A methionine on the face of a helix marks this site on AlbA, a DNA/RNA-binding protein from Archaea. The binder is a nanobody (VHH), and each mutant is made from the running best and compared with it. All structures are generated by a model, and the binding effects are predicted from them rather than measured.

Target sequence: MLMEETSEPHGQEQTKKSETVVHIGNDPVMQSAVDVLSTIGNTKKVIIRSKGNSIPNAVAVANIITEKMLKGNSKVEKITLDTDAAAGIGRMTSTIEIILIKC

Starting nanobody: EVQLVESGGGLVKPGGSLRLSCAASGRTEGVEFMAWFRQAPGKEREFVSAIFGGGGTLYADSVKGRFTISRDNAKNSLYLQMNSLRAEDTAVYYCAAFPVESSDWYDGDGFYWGQGTLVTVSS

Co-folded model of the target and the binder:
């Protein structure tokens, strides 16, 4: 299953919430880590999502945040491993969701 | 080991400018990422700007258009030109370096931090 964010049906404005999702692709790990750090600086929680060959990058980003950039002030709250089916054609992709919180 | 020493902080009025410097020494070969972070009193450390080994730059939205990061590879130095300073820019500014840009790192590879330089923006 592809993890897609759905906007609320009414008011397509970007409403601020206590949670923000960052997708981790194939960009350099430190660039992605800085993007996540900037996001969690505006909120108390960030949700990291990735799939397939980018999963190692997502794990590295989470570790860099919690072990280096915000050591002692952040932690992994939850990790969810799942499978995504692309357009119902039988192809499956592994997915990960990592929730980081400031503490 | 990499040592980072920041300088150039001080007191400046709103609308003013400062230029921060960060001298890197020690084992600086292969440092592919350098950055500025800041921590205001009572707040958490936040990202300001970064420069990558290929020359690409990244800025926090709050400083875009006002701050310019640059790097002098010959001097192993990182700079932050801060213009149009505001009260909310008051913070201790930290230089940071990370020698590896990959999904892998070794336990001995550090994310290195300087000790910081204070910038106060006040009337």
């Amino acid at each position: 299953m592809l993890m897609e964010e759905t906007s609320e049906p009414h008011g397509q404005e970007q409403t601020k919430k206590s949670e923000t999702v960052v997708h981790i692709g194939n960009d350099p790990v430190m660039q992605s880590a800085v993007d996540v750090l900037s996001t969690i600086g505006n909120t108390k929680k960030v949700i990291i999502r990735s799939k397939g060959n980018s999963i190692p990058n997502a794990v590295a980003v989470a570790n860099i945040i919690t072990e280096k950039m915000l050591k002692g002030n952040s932690k992994v709250e939850k990790i969810t491993l799942d499978t995504d089916a692309a357009a119902g054609i039988g192809r499956m992709t592994s997915t990960i969701e990592i929730i980081l919180i400031k503490c | 080991e990499v040592q980072l020493v920041e300088s150039g902080g001080g007191l400046v009025k709103p609308g003013g400018s400062l230029r921060l410097s960060c001298a890197a020494s020690g084992r600086t070969e292969g440092v592919e990422f350098m950055a500025w972070f800041r921590q205001a009193p009572g707040k958490e450390r936040e990202f300001v700007s970064a420069i990558f080994g290929g020359g690409g730059t990244l800025y926090a939205d709050s400083v875009k258009g006002r701050f310019t990061i640059s790097r002098d590879n010959a001097k192993n130095s990182l700079y932050l030109q801060m213009n149009s300073l505001r009260a909310e820019d008051t913070a201790v500014y930290y230089c940071a370096a990370f020698p590896v840009e990959s999904s892998d790192w070794y336990d001995g590879d550090g994310f290195y931090w300087g000790q910081g330089t204070l910038v106060t923006v006040s009337s």

Residues are numbered sequentially along each chain, not by an antibody scheme. At the start, binder F33, F98 and F111 surround that methionine, target M30. Binder F37, F47 and L58 cover target V34 and L37, and binder E44 forms a salt bridge with target K102.

## Mutant 1

With L58K/D107Y/F111V in place, the target is predicted to be engaged better than by the starting design. In CDR2, K58 keeps the contact with target V34 and adds a salt bridge to target D35. In CDR3, Y107 reaches target I64 where the aspartate had no steady partner, while the smaller V111 keeps target K68 but releases M30 and M69. The pose shifts, binder E101 pairs with target K68, and binder E44 moves its salt bridge from target K102 to K44. No single edit can be credited, and all three are carried forward.

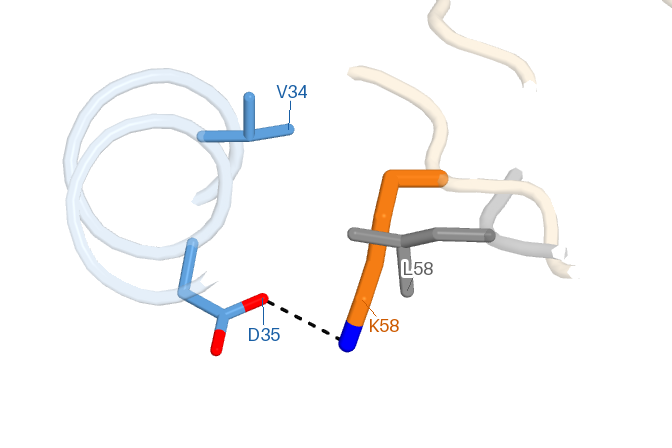
L58K is shown beside target V34 and D35, with the old side chain gray, the new one orange and target residues blue. In every panel, a dashed line is a polar contact in that particular model; the text counts only contacts that most of the models share.

## Mutant 2

F52L/F98I leaves the nanobody a weaker predicted binder. In CDR2, L52 holds target Q31 but loses V34. In CDR3, I98 keeps target M69 and adds M30, while the salt bridge to target K68 disappears. The smaller side chains may fill the interface less well than the rings, and neither edit is kept.

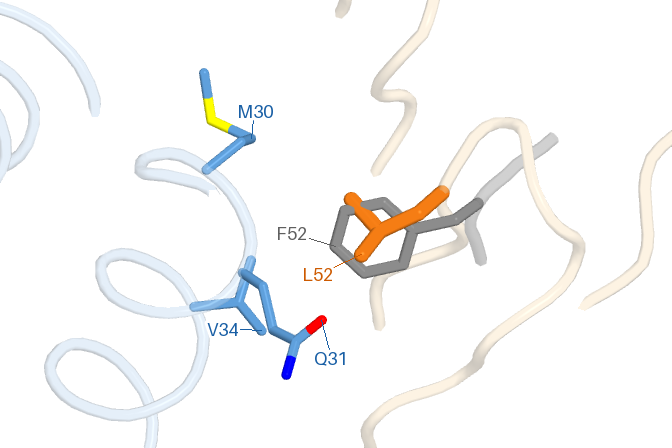
F52L is shown with target M30, Q31 and V34.

## Mutant 3

With A50I, computed binding comes out weaker than for the running best. This CDR2 alanine only grazes target V34, whereas isoleucine rests against it. However, the pose shifts, binder F33 loses target V34, and the salt bridges to target K44 and K68 break. The branched side chain probably needs more room than is available, and A50 stays.

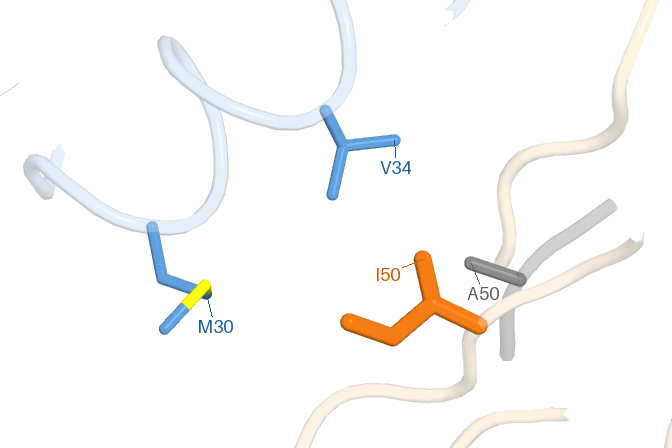
A50I is shown with target M30 and V34.

## Mutant 4

F33L/K58Y is expected to outperform the running best as a binder of the target. In CDR1, L33 retains target M30 and V34 but gives up M69. Y58 trades the lysine's salt bridge for packing against target D35 and still covers V34, while binder F52 gains target M30. A closer fit along this helix may outweigh the lost charge pair. Both edits are carried forward, their separate effects unknown.

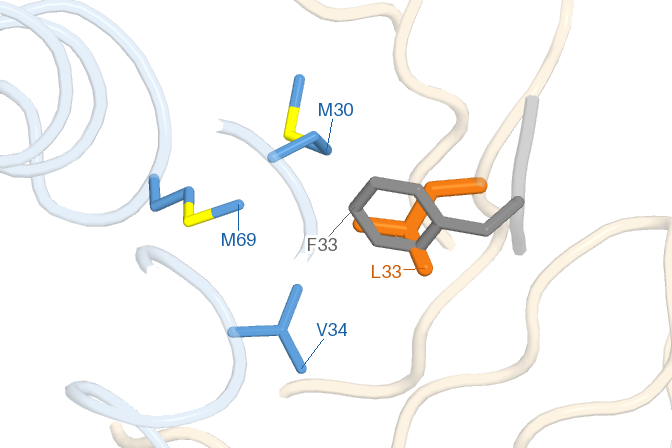
F33L is shown with target M30, V34 and M69.

## Mutant 5

The F52N/E101M mutant is predicted to bind less avidly than the running best. F52 spans target M30, Q31 and V34, but the small, polar asparagine finds no lasting partner. In CDR3, M101 keeps target M30 and replaces a salt bridge with packing against target I64 and K68. That gain plausibly fails to repay the loss of the ring, and the pair is dropped.

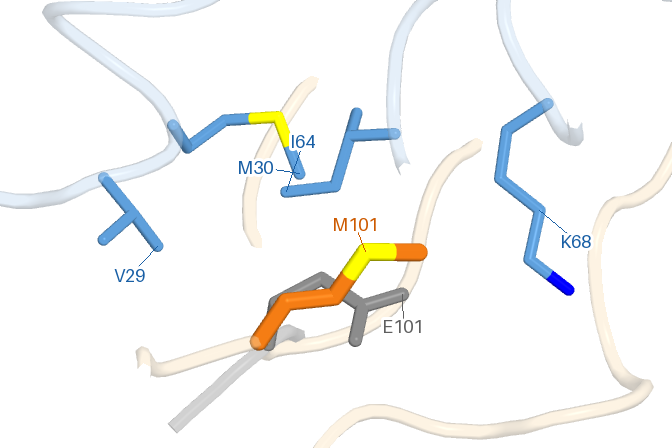
E101M is shown with target V29, M30, I64 and K68.

## Mutant 6

With L33I/S103F/G110W in place, modelled engagement is far worse than for the running best. Beforehand, L33 lies against target M30 and V34, while in CDR3, S103 has no steady contact and G110 just brushes target K68. The mutant cannot be placed reliably, so contacts cannot explain the result. Added bulk may distort CDR3, and none of the edits is kept.

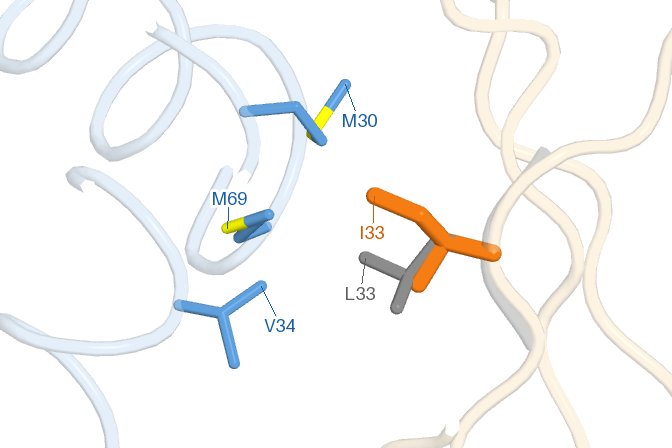
L33I is shown with target M30, V34 and M69, the mutant laid onto the earlier design's pose.

## Mutant 7

With F98D/E101T/D104G, predicted binding comes out far weaker. In the running best, these CDR3 residues meet the target at M69, at M30 and K68, and at A60, respectively. The mutant's pose is too uncertain to assign new contacts, although a charge in place of a ring beside methionine would probably be costly. The running best stands.

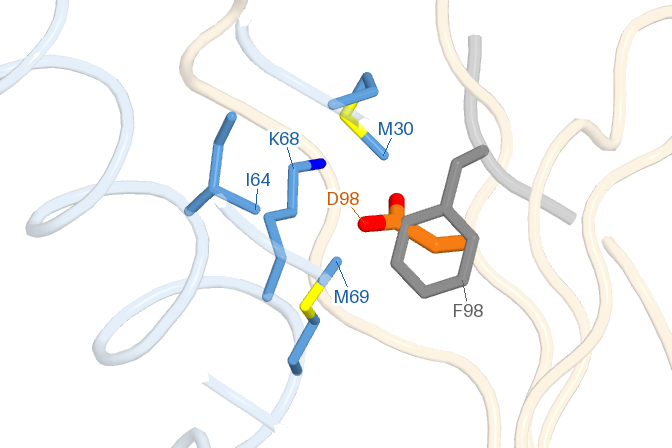
F98D is shown with target M30, I64, K68 and M69.

## Mutant 8

Against F98S, the running best is expected to remain the better binder. Serine loses the packing against target M69 and only skims M30. The salt bridge to target K68 also goes, though other binder residues gain target V34 and S38. This lone edit suggests that position 98 needs a large nonpolar side chain, and F98 stays.

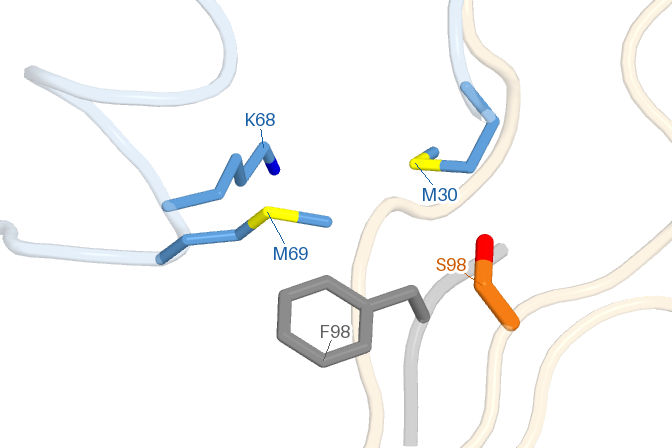
F98S is shown with target M30, K68 and M69.

## Mutant 9

The G56S/E101T mutant is predicted to bind about as well as the running best. Position 56 in CDR2 makes no steady contact as either residue. T101 gives up target M30 and the salt bridge to K68, while binder F98 picks up target M30. The salt bridge therefore seems dispensable, perhaps because water competes for both charges. Neither edit is adopted.

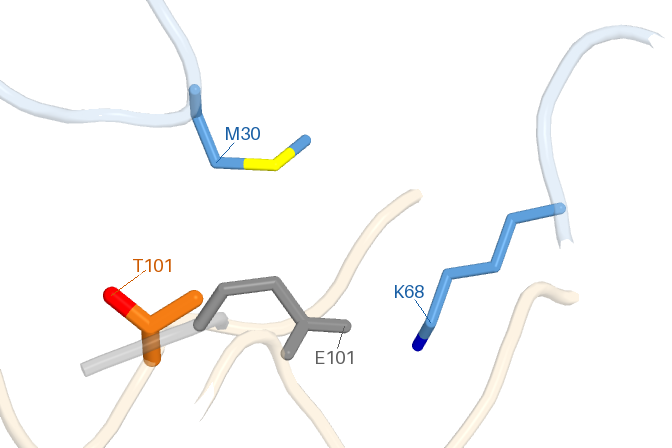
E101T is shown with target M30 and K68.

## Mutant 10

With A50M/Y58N/Y59S in CDR2, the target is predicted to be engaged far worse than by the running best. M50 reaches target V34, L37 and M69, well beyond the alanine's light touch. N58 keeps target V34, loses D35 and hydrogen-bonds to S38, while binder position 59 remains marginal. These contacts do not explain so large a drop, though crowding at 50 or loss of the tyrosines may contribute. The edits are discarded.

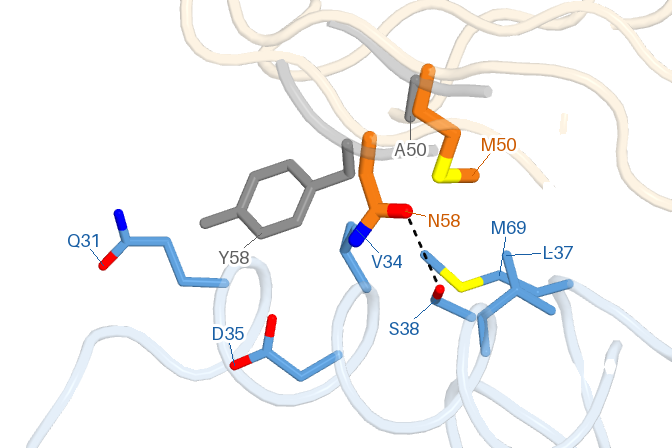
Y58N and A50M are shown with target Q31, V34, D35, L37, S38 and M69.

## Mutant 11

D109V leaves the nanobody a stronger predicted binder. The CDR3 aspartate offers only a backbone hydrogen bond to target K68, and valine preserves it while packing against target M30 and I64. Binder F98 and V100 also gain target M30, and binder Y107 gains target V29, although the salt bridge to target K68 is lost. A compact nonpolar group probably suits this hydrophobic patch better than a carboxylate. The edit is carried forward.

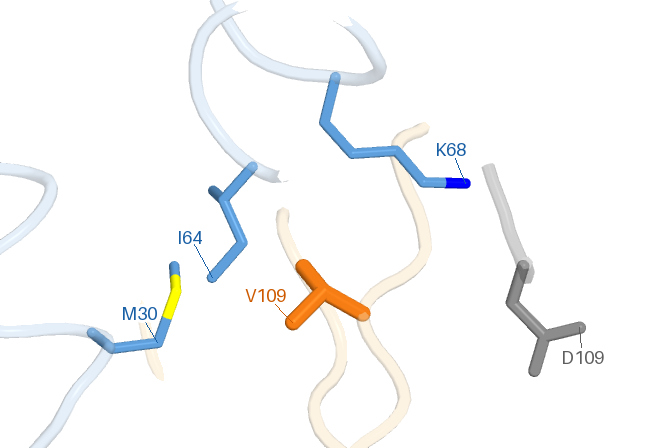
D109V is shown with target M30, I64 and K68, the old binder laid onto the new pose.

## Mutant 12

With F98Y/G110H, computed binding comes out weaker than for the running best. Y98 still meets target M30 and M69, but H110 loses the glycine's faint contact with target K68. Binder V100 and V109 both leave target M30, and binder F37 leaves target M69. The added hydroxyl or the loss of a flexible glycine may unsettle the loop, and neither edit is kept.

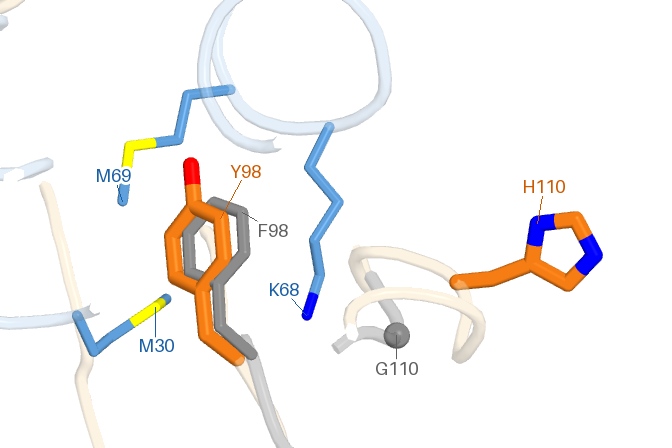
F98Y and G110H are shown with target M30, K68 and M69.

## Mutant 13

Against E29S/F98I/V109I, the running best is expected to stay the better binder. Binder position 29 in CDR1 has no steady contact either way. I98 loses firm packing on target M30 and M69, and I109 merely grazes target K68, without the valine's packing or backbone hydrogen bond. Binder Y107 also leaves target V29 and M30. Shape appears to matter here as well as hydrophobicity, and the edits are dropped.

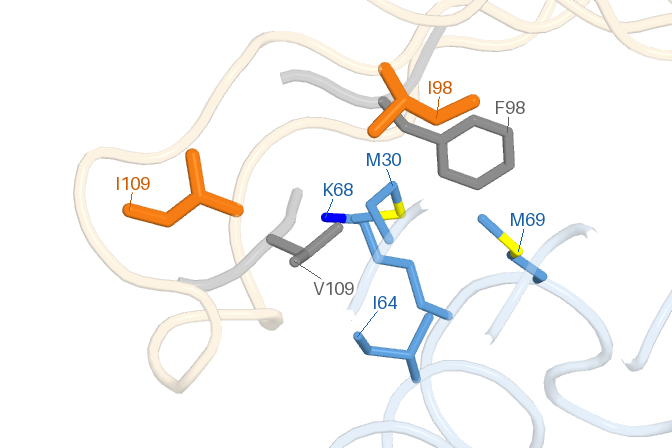
F98I and V109I are shown with target M30, I64, K68 and M69.

## Mutant 14

The Y59L/V111K mutant is predicted to bind less avidly than the running best. Position 59 hardly touches target S38 as either residue. V111 rests on target K68, whereas K111 has no stable partner, possibly because the two lysines repel. Binder V100 and Y107 lose target M30, although binder E101 regains its salt bridge. The running best is unchanged.

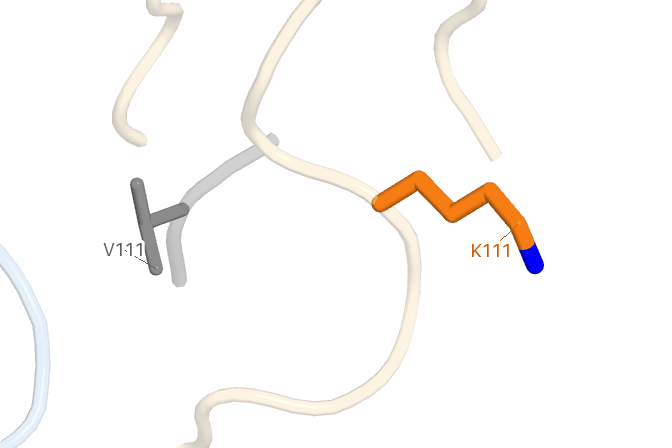
V111K is shown with the old binder laid onto the new pose and no target residue near enough to draw.

## Mutant 15

With Y58K/V111Y in place, modelled engagement is worse than for the running best. K58 keeps target V34, adds S38 and restores the salt bridge to D35, while Y111 reaches target I64 as well as K68. Yet binder V100 and Y107 again lose target M30, and Y107 loses target V29. Packing there may be worth more than the new contacts, and the pair is not kept.

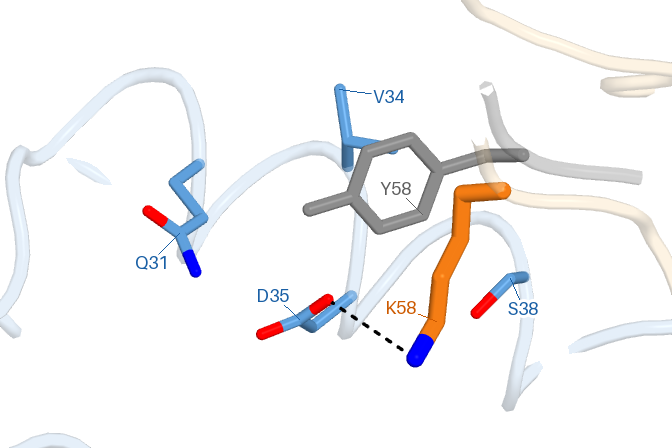
Y58K is shown with target Q31, V34, D35 and S38.

## Mutant 16

F52L/S103Y leaves the nanobody an about equally good predicted binder. L52 keeps the phenylalanine's contacts with target M30, Q31 and V34, and position 103 remains without a steady partner. Leucine thus seems adequate here, which points tentatively to F98I as the liability in mutant 2, although the backgrounds differ. Neither edit is adopted.

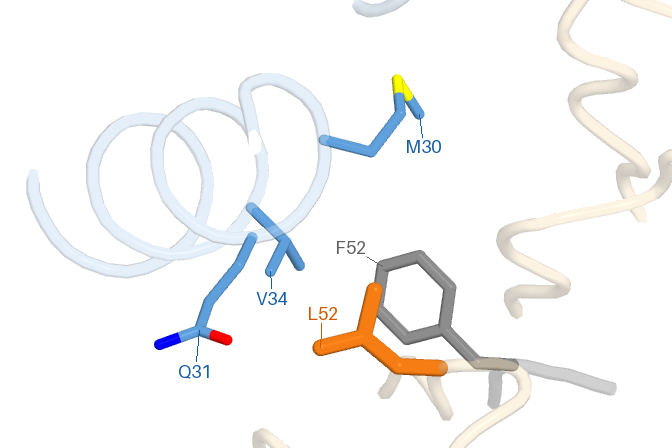
F52L is shown with target M30, Q31 and V34.

## The final design

The overall best is mutant 11, which differs from the start by F33L/L58Y/D107Y/D109V/F111V. It is predicted to bind far better than the starting nanobody, and its interface is modelled with moderate confidence.

Final sequence: EVQLVESGGGLVKPGGSLRLSCAASGRTEGVELMAWFRQAPGKEREFVSAIFGGGGTYYADSVKGRFTISRDNAKNSLYLQMNSLRAEDTAVYYCAAFPVESSDWYYGVGVYWGQGTLVTVSS

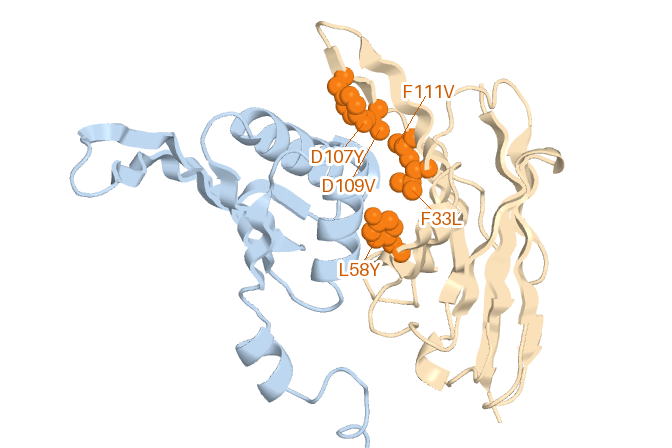
The whole final complex is shown with the target pale blue, the binder pale orange and the side chains that differ from the start as orange spheres.

## What the target wants from a binder

The predictions favor a close nonpolar fit around target M30, supplied by binder L33, F52, F98, V100, Y107 and V109. Single edits give the clearest support to phenylalanine at 98, against target M30 and M69, and to valine at 109, which covers target M30 and I64 while keeping a backbone hydrogen bond to K68. Leucine at 33, tyrosines at 58 and 107, and valine at 111 are favored only as parts of combined edits. Position 52 appears to need a sizeable hydrophobic residue, either phenylalanine or leucine. Binder Y58 covers target V34, and the unedited framework residues F37 and F47 cover target L37.

The predictions disfavor bulk at binder position 50 and small polar residues at 98. Mutants that enlarge G110 or replace V111 with lysine or tyrosine also fare worse, though always alongside other edits. Salt bridges to target D35 and K68 appear optional and not worth gaining at the cost of packing around target M30.